Researcher: Which surface does this minibinder cover on its target, the positive regulator of CheA protein activity from Myxococcota?

Target sequence: MSVLHVLFRVGDAEYAIAADEVLQMESYDGATPVPNAAAHVAGIVQVRGRVVPVVDLRVRFNAPVRERTIDTRVVVAQRGERAVALLVDAAREVARLAPEQLKPPPPMVAAQSAGFVRAIAQVAGRMVMLIDLDRVVGEERLDGE

Starting binder: SSEEEKKEQGKKNYKEFMKELKDFEKELEEVAENGKELSEEEKFELMKRMIRFVNIKQYLKYWINDIALKKIDKVLDKAEKLLN

Here is the predicted structure of the unmutated complex.
């Protein structure tokens, strides 16, 4: 069974999220700043009456942060009752990926992604990294001390 | 009664959804017949509409029959081909 995914770009790398984990997508028009937020939190936005944090994946993934363009998008992802707006450089493609196309991320990708990538796949000869949404929207823990 | 109101609203919501799906399919067919390449903004709007139907499908999958589910998937397949 192949599953539809939204493909998006962060820096020079391509990522994917299952379309059924996406609540909506919007062009990015800024976020309301939040005092003392983590560096990768650009602020908050309202999505259908809910306050949703904007996570700048360029900052989160240590990719270049370039000026906003017409292609800069927010992919609002939802897992259970939690939602997060993912700020990305572009979102232009969809692809169907079957489970057998998904491979474990190589050790270097796993280490560099801090666990945010749960799998990789090839799409039209390009490597696409599948986001682990639970990790992206997970609760911060202090037990890693 | 509250139960009859929920059933009647459900029928209305389903009819509106199927009309939206039919209209979407017609738009996709017109684009395909014209051979028009979509601009980046048009592609983004198409993606937004696809996501809407994916979400509605998830909400409805326990309440609608297999014929309707396959129709949604068929229309999504057409949209995917236009995005290439």

Modeller: It covers a patch made largely of strands, with a helix and loops alongside. The target's Val6, Ala19, Val22, Met25, Ala91 and Val94 offer nonpolar surface, and its Asp20, Glu26, Arg73, Arg92 and Arg96 add charge. The binder lays its second and third helices across this patch. All the structures and binding outcomes here are predictions, with no experimental measurements behind them.

Researcher: The first step is E80M. What does that substitution do?

Modeller: The binder's Glu80, on the third helix, rests against the target's Val94 and forms a salt bridge with its Arg96. With methionine, the modelled interaction gets much stronger, and this design becomes the current lead.

Met80 lies along the target's Val94, Ala95 and Arg96. Elsewhere, binder Asp73 picks up a salt bridge to that arginine, and binder Leu76 and Leu83 reach target Leu4 and Glu93, respectively. A flexible nonpolar chain probably suits this strand better, while other acids can pair with the arginine.

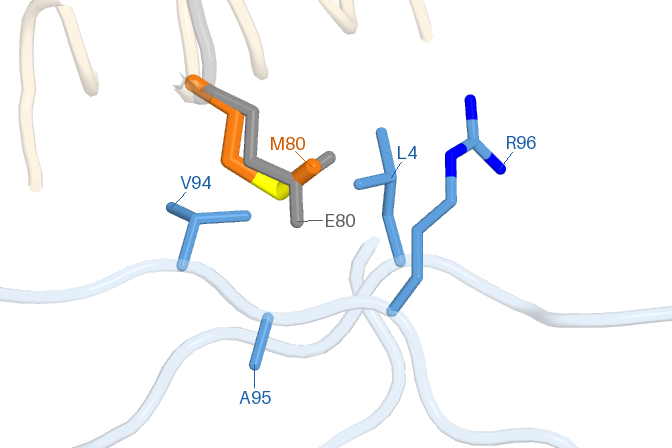
Close-up of E80M, with the old side chain in gray, the new one in orange, and target Leu4, Val94, Ala95 and Arg96 in blue. In every panel, a dashed line is a polar contact in that particular model; the description keeps to bonds found in a majority of the models.

Researcher: What about K48E, on the second helix?

Modeller: In the current lead, Lys48 touches target Met25 and pairs with target Glu26. The variant is less likely to bind, by the model, so lysine stays. Glu48 contacts the target's Gln24 and Met25 and hydrogen-bonds to the latter's backbone. That apparently fails to make up for losing the salt bridge and placing a negative charge near another.

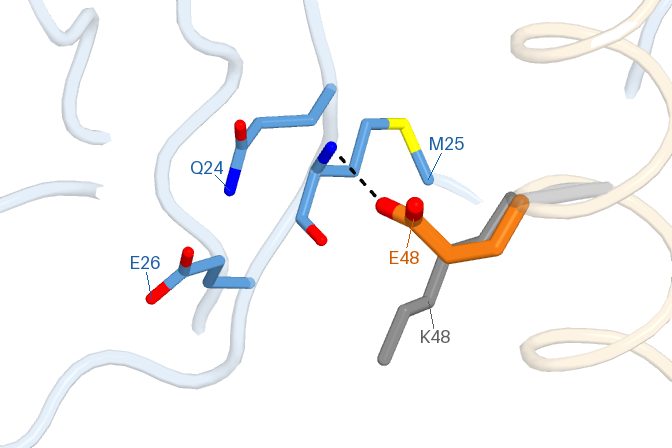
Close-up of K48E with target Gln24, Met25 and Glu26.

Researcher: And Y59K, farther along that helix?

Modeller: The binder's Tyr59 has no persistent contact with the target. Predicted binding is about the same, and the substitution is not kept. Lysine finds no partner either, which may be why such different chemistry matters so little.

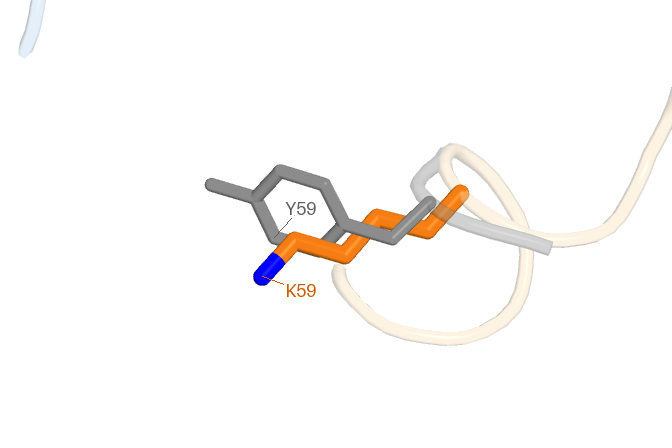
Close-up of Y59K, with no target residue near enough to draw.

Researcher: How does E29D fare?

Modeller: Glu29 sits on the binder's first helix, off the interface. The modelled interaction is essentially unchanged, and the current lead stands. Aspartate keeps the charge on a shorter chain and likewise stays clear of the target.

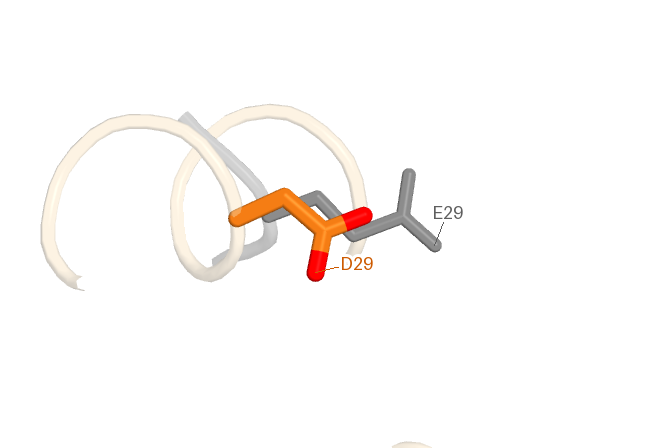
Close-up of E29D, with no target residue close enough to show.

Researcher: What happens with Q58N?

Modeller: Gln58, on the binder's second helix, leans on target Asp20. The design is about as likely to bind as before, by the model, and glutamine remains. The shorter asparagine only grazes that aspartate, suggesting that the contact contributes little.

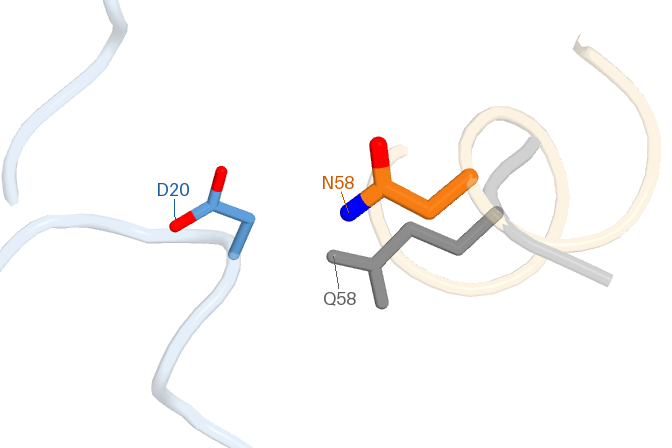
Close-up of Q58N with target Asp20.

Researcher: What does N84K do at the binder's C-terminus?

Modeller: Asn84 lies against target Glu93 and hydrogen-bonds to the backbone of target Val94. The modelled interaction gets weaker, so asparagine is retained. Lys84 makes no lasting contact, and binder Leu83 loses touch with Glu93 too. One might expect lysine to pair with that glutamate, but the short amide's backbone hydrogen bond seems more useful than a possible charge attraction.

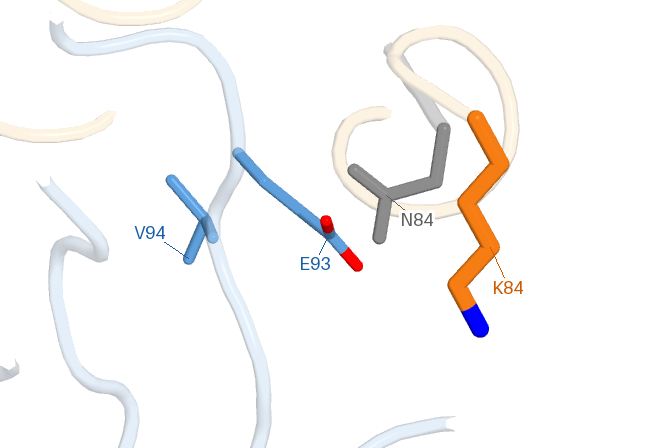
Close-up of N84K with target Glu93 and Val94.

Researcher: And D73Y, on the third helix?

Modeller: The binder's Asp73 forms a salt bridge with target Arg96. Tyrosine makes the design more likely to bind, by the model, and it joins Met80 in the current lead.

Tyr73 settles against the same arginine. Meanwhile, binder Asn55 loses its hydrogen bond to the backbone of target Leu23, and binder Leu76 leaves target Leu4. The ring may outweigh these losses by giving Arg96 a broad surface to rest on, with binder Asp77 still available to balance the charge.

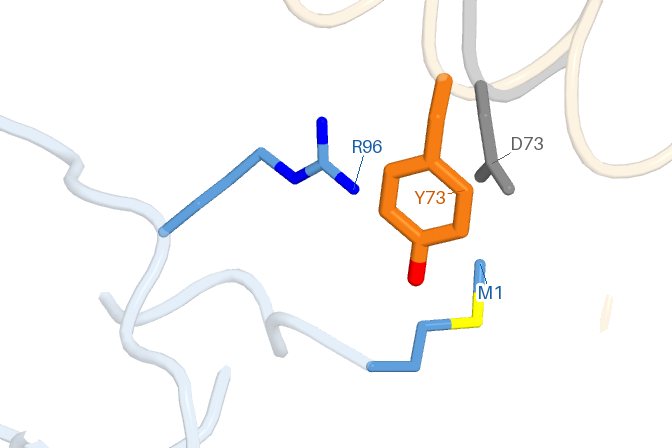
Close-up of D73Y with target Met1 and Arg96.

Researcher: What comes of M47N?

Modeller: Met47, on the binder's second helix, nestles among the target's Met25, Ala91, Arg92 and Val94. The modelled interaction gets much weaker, and the substitution is dropped. No reliable bound arrangement emerges, so the new contacts cannot be described. Plausibly, a short polar amide cannot fill the largely nonpolar space that methionine occupies.

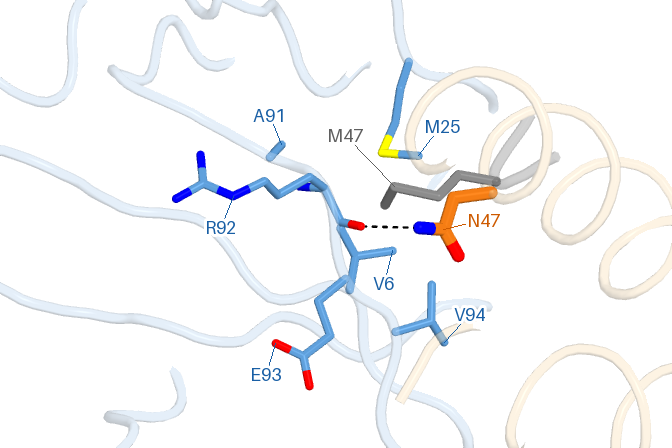
Close-up of M47N with target Val6, Met25, Ala91, Arg92, Glu93 and Val94.

Researcher: How does Y59K behave now that the current lead carries Tyr73?

Modeller: Binder Tyr59 still has no stable partner on the target. Once again the predicted interaction hardly changes, and tyrosine stays. Lys59 remains out of contact, and although binder Asn55 regains its hydrogen bond to the backbone of target Leu23, that brings no evident benefit.

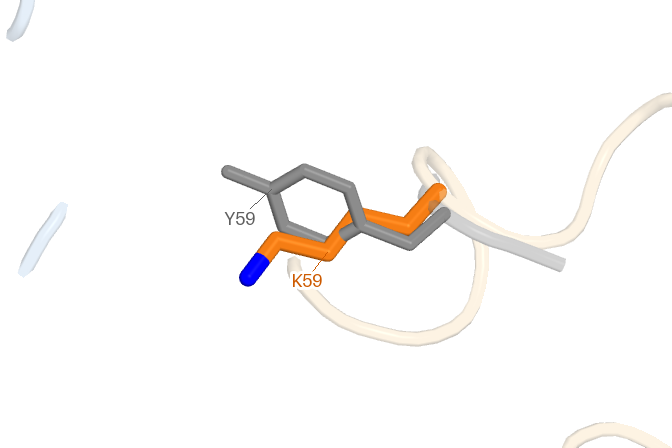
Close-up of Y59K, with no target residue within drawing range.

Researcher: What about V54M?

Modeller: Val54, on the binder's second helix, sits against target Ala19 and Asp20. By the model, the variant is less likely to bind, so valine is kept. Met54 touches target Leu4 instead, as binder Leu76 now does too. The longer chain probably fits poorly where compact valine sits, and the contacts it finds elsewhere seem not to compensate.

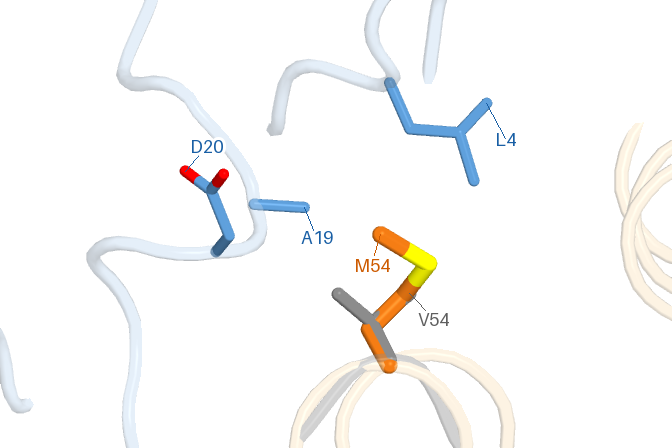
Close-up of V54M with target Leu4, Ala19 and Asp20.

Researcher: The next step is M47H. What happens there?

Modeller: This again replaces the binder methionine that contacts target Met25, Ala91, Arg92 and Val94. Binding becomes far less likely, by the model, and Met47 stays.

His47 keeps most of those neighbours but misses Ala91. Binder Ile51 trades target Ala19 for Met25, binder Met50 loses target Val94, and binder Asp77 no longer lies snugly against target Arg96. Taken with the asparagine result, this suggests a need for a flexible nonpolar chain that neither a small amide nor a rigid polar ring meets.

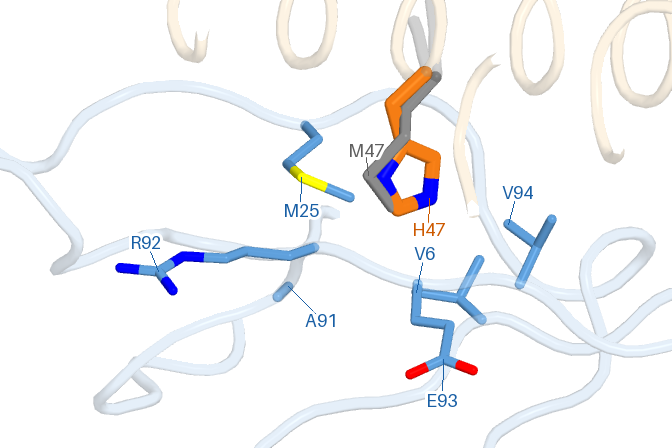
Close-up of M47H with target Val6, Met25, Ala91, Arg92, Glu93 and Val94.

Researcher: And L83I?

Modeller: Leu83, at the end of the binder's third helix, contacts target Glu93 and Val94. The modelled interaction gets stronger, and isoleucine is carried forward in the current lead. Yet Ile83 only brushes the target's Arg92, Glu93 and Val94. Isoleucine branches closer to the backbone than leucine does, but the contacts don't explain the gain.

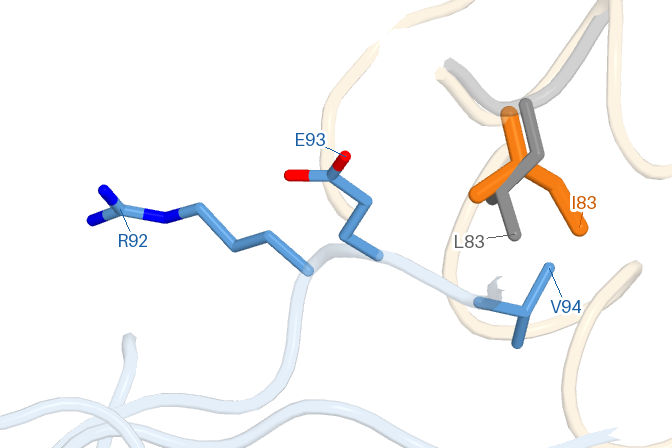
Close-up of L83I with target Arg92, Glu93 and Val94.

Researcher: What does the charge reversal D23K do?

Modeller: Asp23, on the binder's first helix, makes no regular contact with the target. Predicted binding stays about level, so the current lead is unchanged. Lys23 is also out of contact. The salt bridge between binder Glu40 and target Arg92 disappears, apparently at little cost.

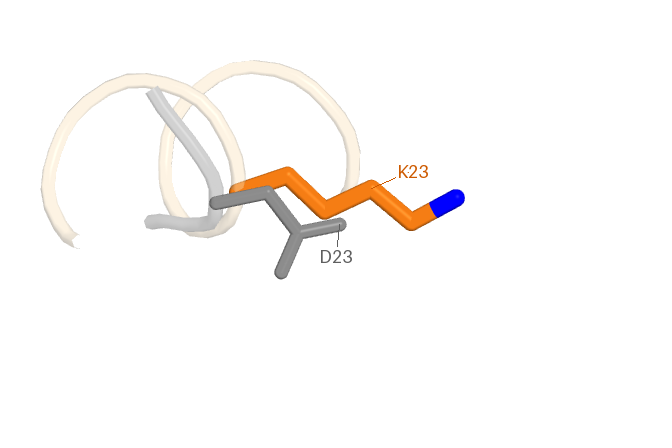
Close-up of D23K, with no target residue near enough to appear.

Researcher: How about Y73D?

Modeller: Binder Tyr73 rests against target Arg96, and this substitution restores the starting residue. The modelled interaction gets much weaker, so tyrosine remains.

Asp73 re-forms its salt bridge, and binder Asn55 recovers its bond to target Leu23. However, binder Ile51 loses target Val6, and binder Asn84 loses target Glu93. Both directions of the swap therefore favor tyrosine, which suggests that an aromatic surface serves this arginine better than another acid does.

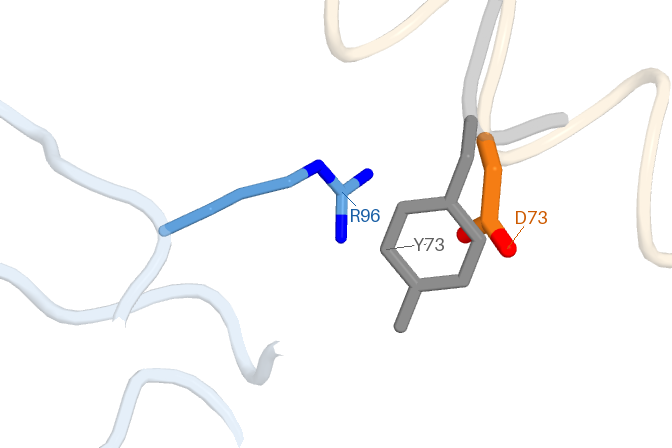
Close-up of Y73D with target Arg96.

Researcher: What happens with F17R?

Modeller: Phe17 is on the binder's first helix and has no sustained contact with the target. The model makes this variant less likely to bind, and it is set aside. Arg17 doesn't engage the target either, but binder Glu40 loses its bridge to target Arg92, and binder Ile51 loses target Val6. The effect is presumably indirect: replacing an aromatic ring with a charge may disturb how the binder's helices fit together.

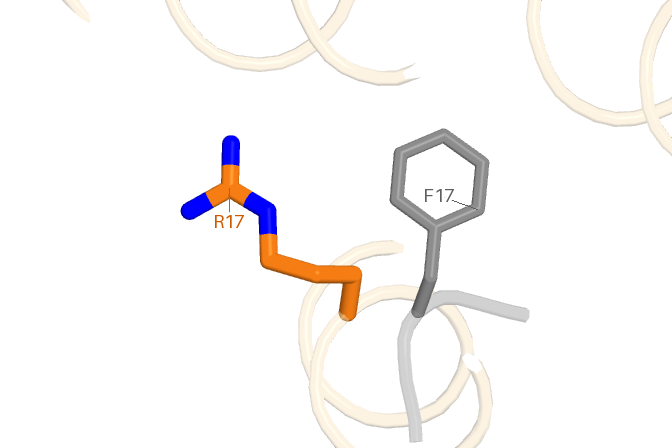
Close-up of F17R, with no target residue close enough to draw.

Researcher: And E8K, on the same helix?

Modeller: Binder Glu8 also lies away from the target. The modelled interaction holds about steady, and the substitution is not adopted. Lys8 gains no contact, and the bridge from binder Glu40 to target Arg92 drops out again. Losing that bridge alone is therefore unlikely to explain the F17R result.

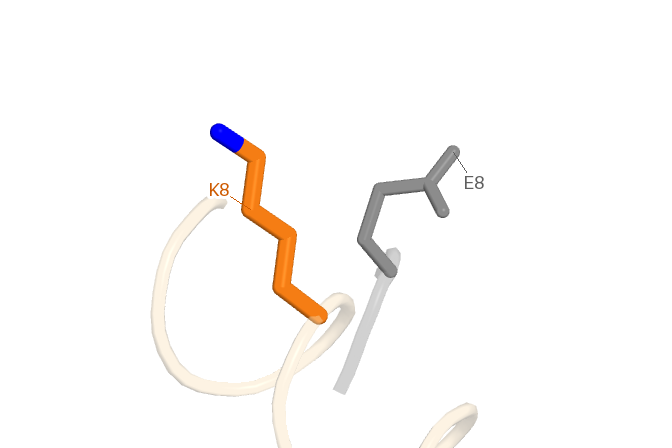
Close-up of E8K, with no target residue near enough to show.

Researcher: What does F44R do?

Modeller: Phe44, on the binder's second helix, lies across the target's Met25, Glu26 and Arg73. With arginine, the design is far less likely to bind, by the model, so phenylalanine stays.

Arg44 keeps only the contact with target Arg73, bringing positive charges together. Binder Lys48 also loses target Met25, and binder Ile51 loses target Ala19. Repulsion and the loss of aromatic packing probably both contribute, though this substitution cannot separate them.

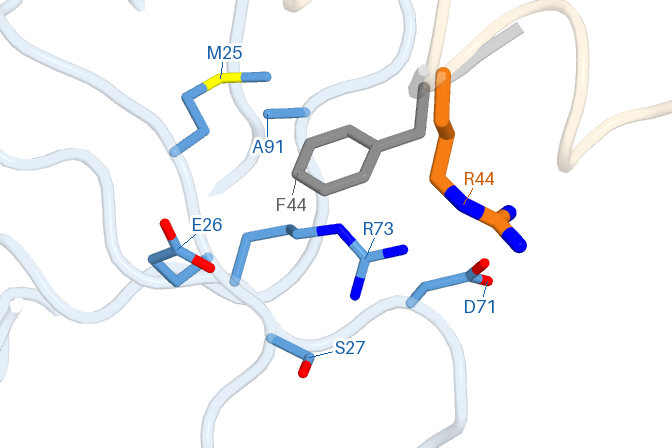
Close-up of F44R with target Met25, Glu26, Ser27, Asp71, Arg73 and Ala91.

Researcher: Which design comes out best overall?

Modeller: The one carrying D73Y/E80M/L83I. Its modelled interaction is much stronger than that of the starting design, and its interface is predicted with confidence.

Final binder: SSEEEKKEQGKKNYKEFMKELKDFEKELEEVAENGKELSEEEKFELMKRMIRFVNIKQYLKYWINDIALKKIYKVLDKAMKLIN

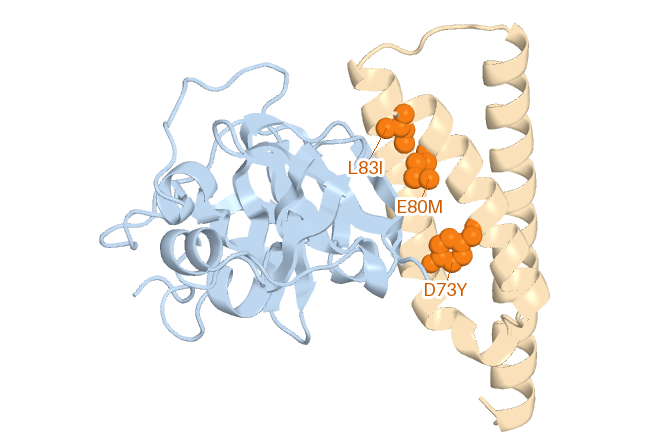
The whole final complex, with the target in pale blue, the binder in pale orange, and the side chains changed by D73Y/E80M/L83I as orange spheres.

Researcher: So what does this target want from a binder?

Modeller: The predictions favor well-fitted nonpolar side chains around the target's Met25 and Val94. On the binder's second helix, that means aromatic Phe44 and flexible Met47, with compact Val54 against target Ala19 and Asp20. Binder Met50 and Ile51 add packing, Glu41 pairs with target Arg73, and Asn55 bonds to the target's backbone, though no substitution tests these directly.

On the third helix, the predictions favor surrounding target Arg96 with the binder's Tyr73 ring and Met80 chain, while Asp77 supplies the opposite charge. They also prefer the binder's Ile83, for unclear reasons, and Asn84, with its hydrogen bond to the target's backbone.

In the binder, they argue against polar residues at 47, arginine at 44, an acid at 48 or 73, methionine's extra length at 54, and lysine at 84. Away from the interface, changes at 8, 23, 29 and 59 make little predicted difference, but Phe17 appears worth keeping even without a target contact of its own.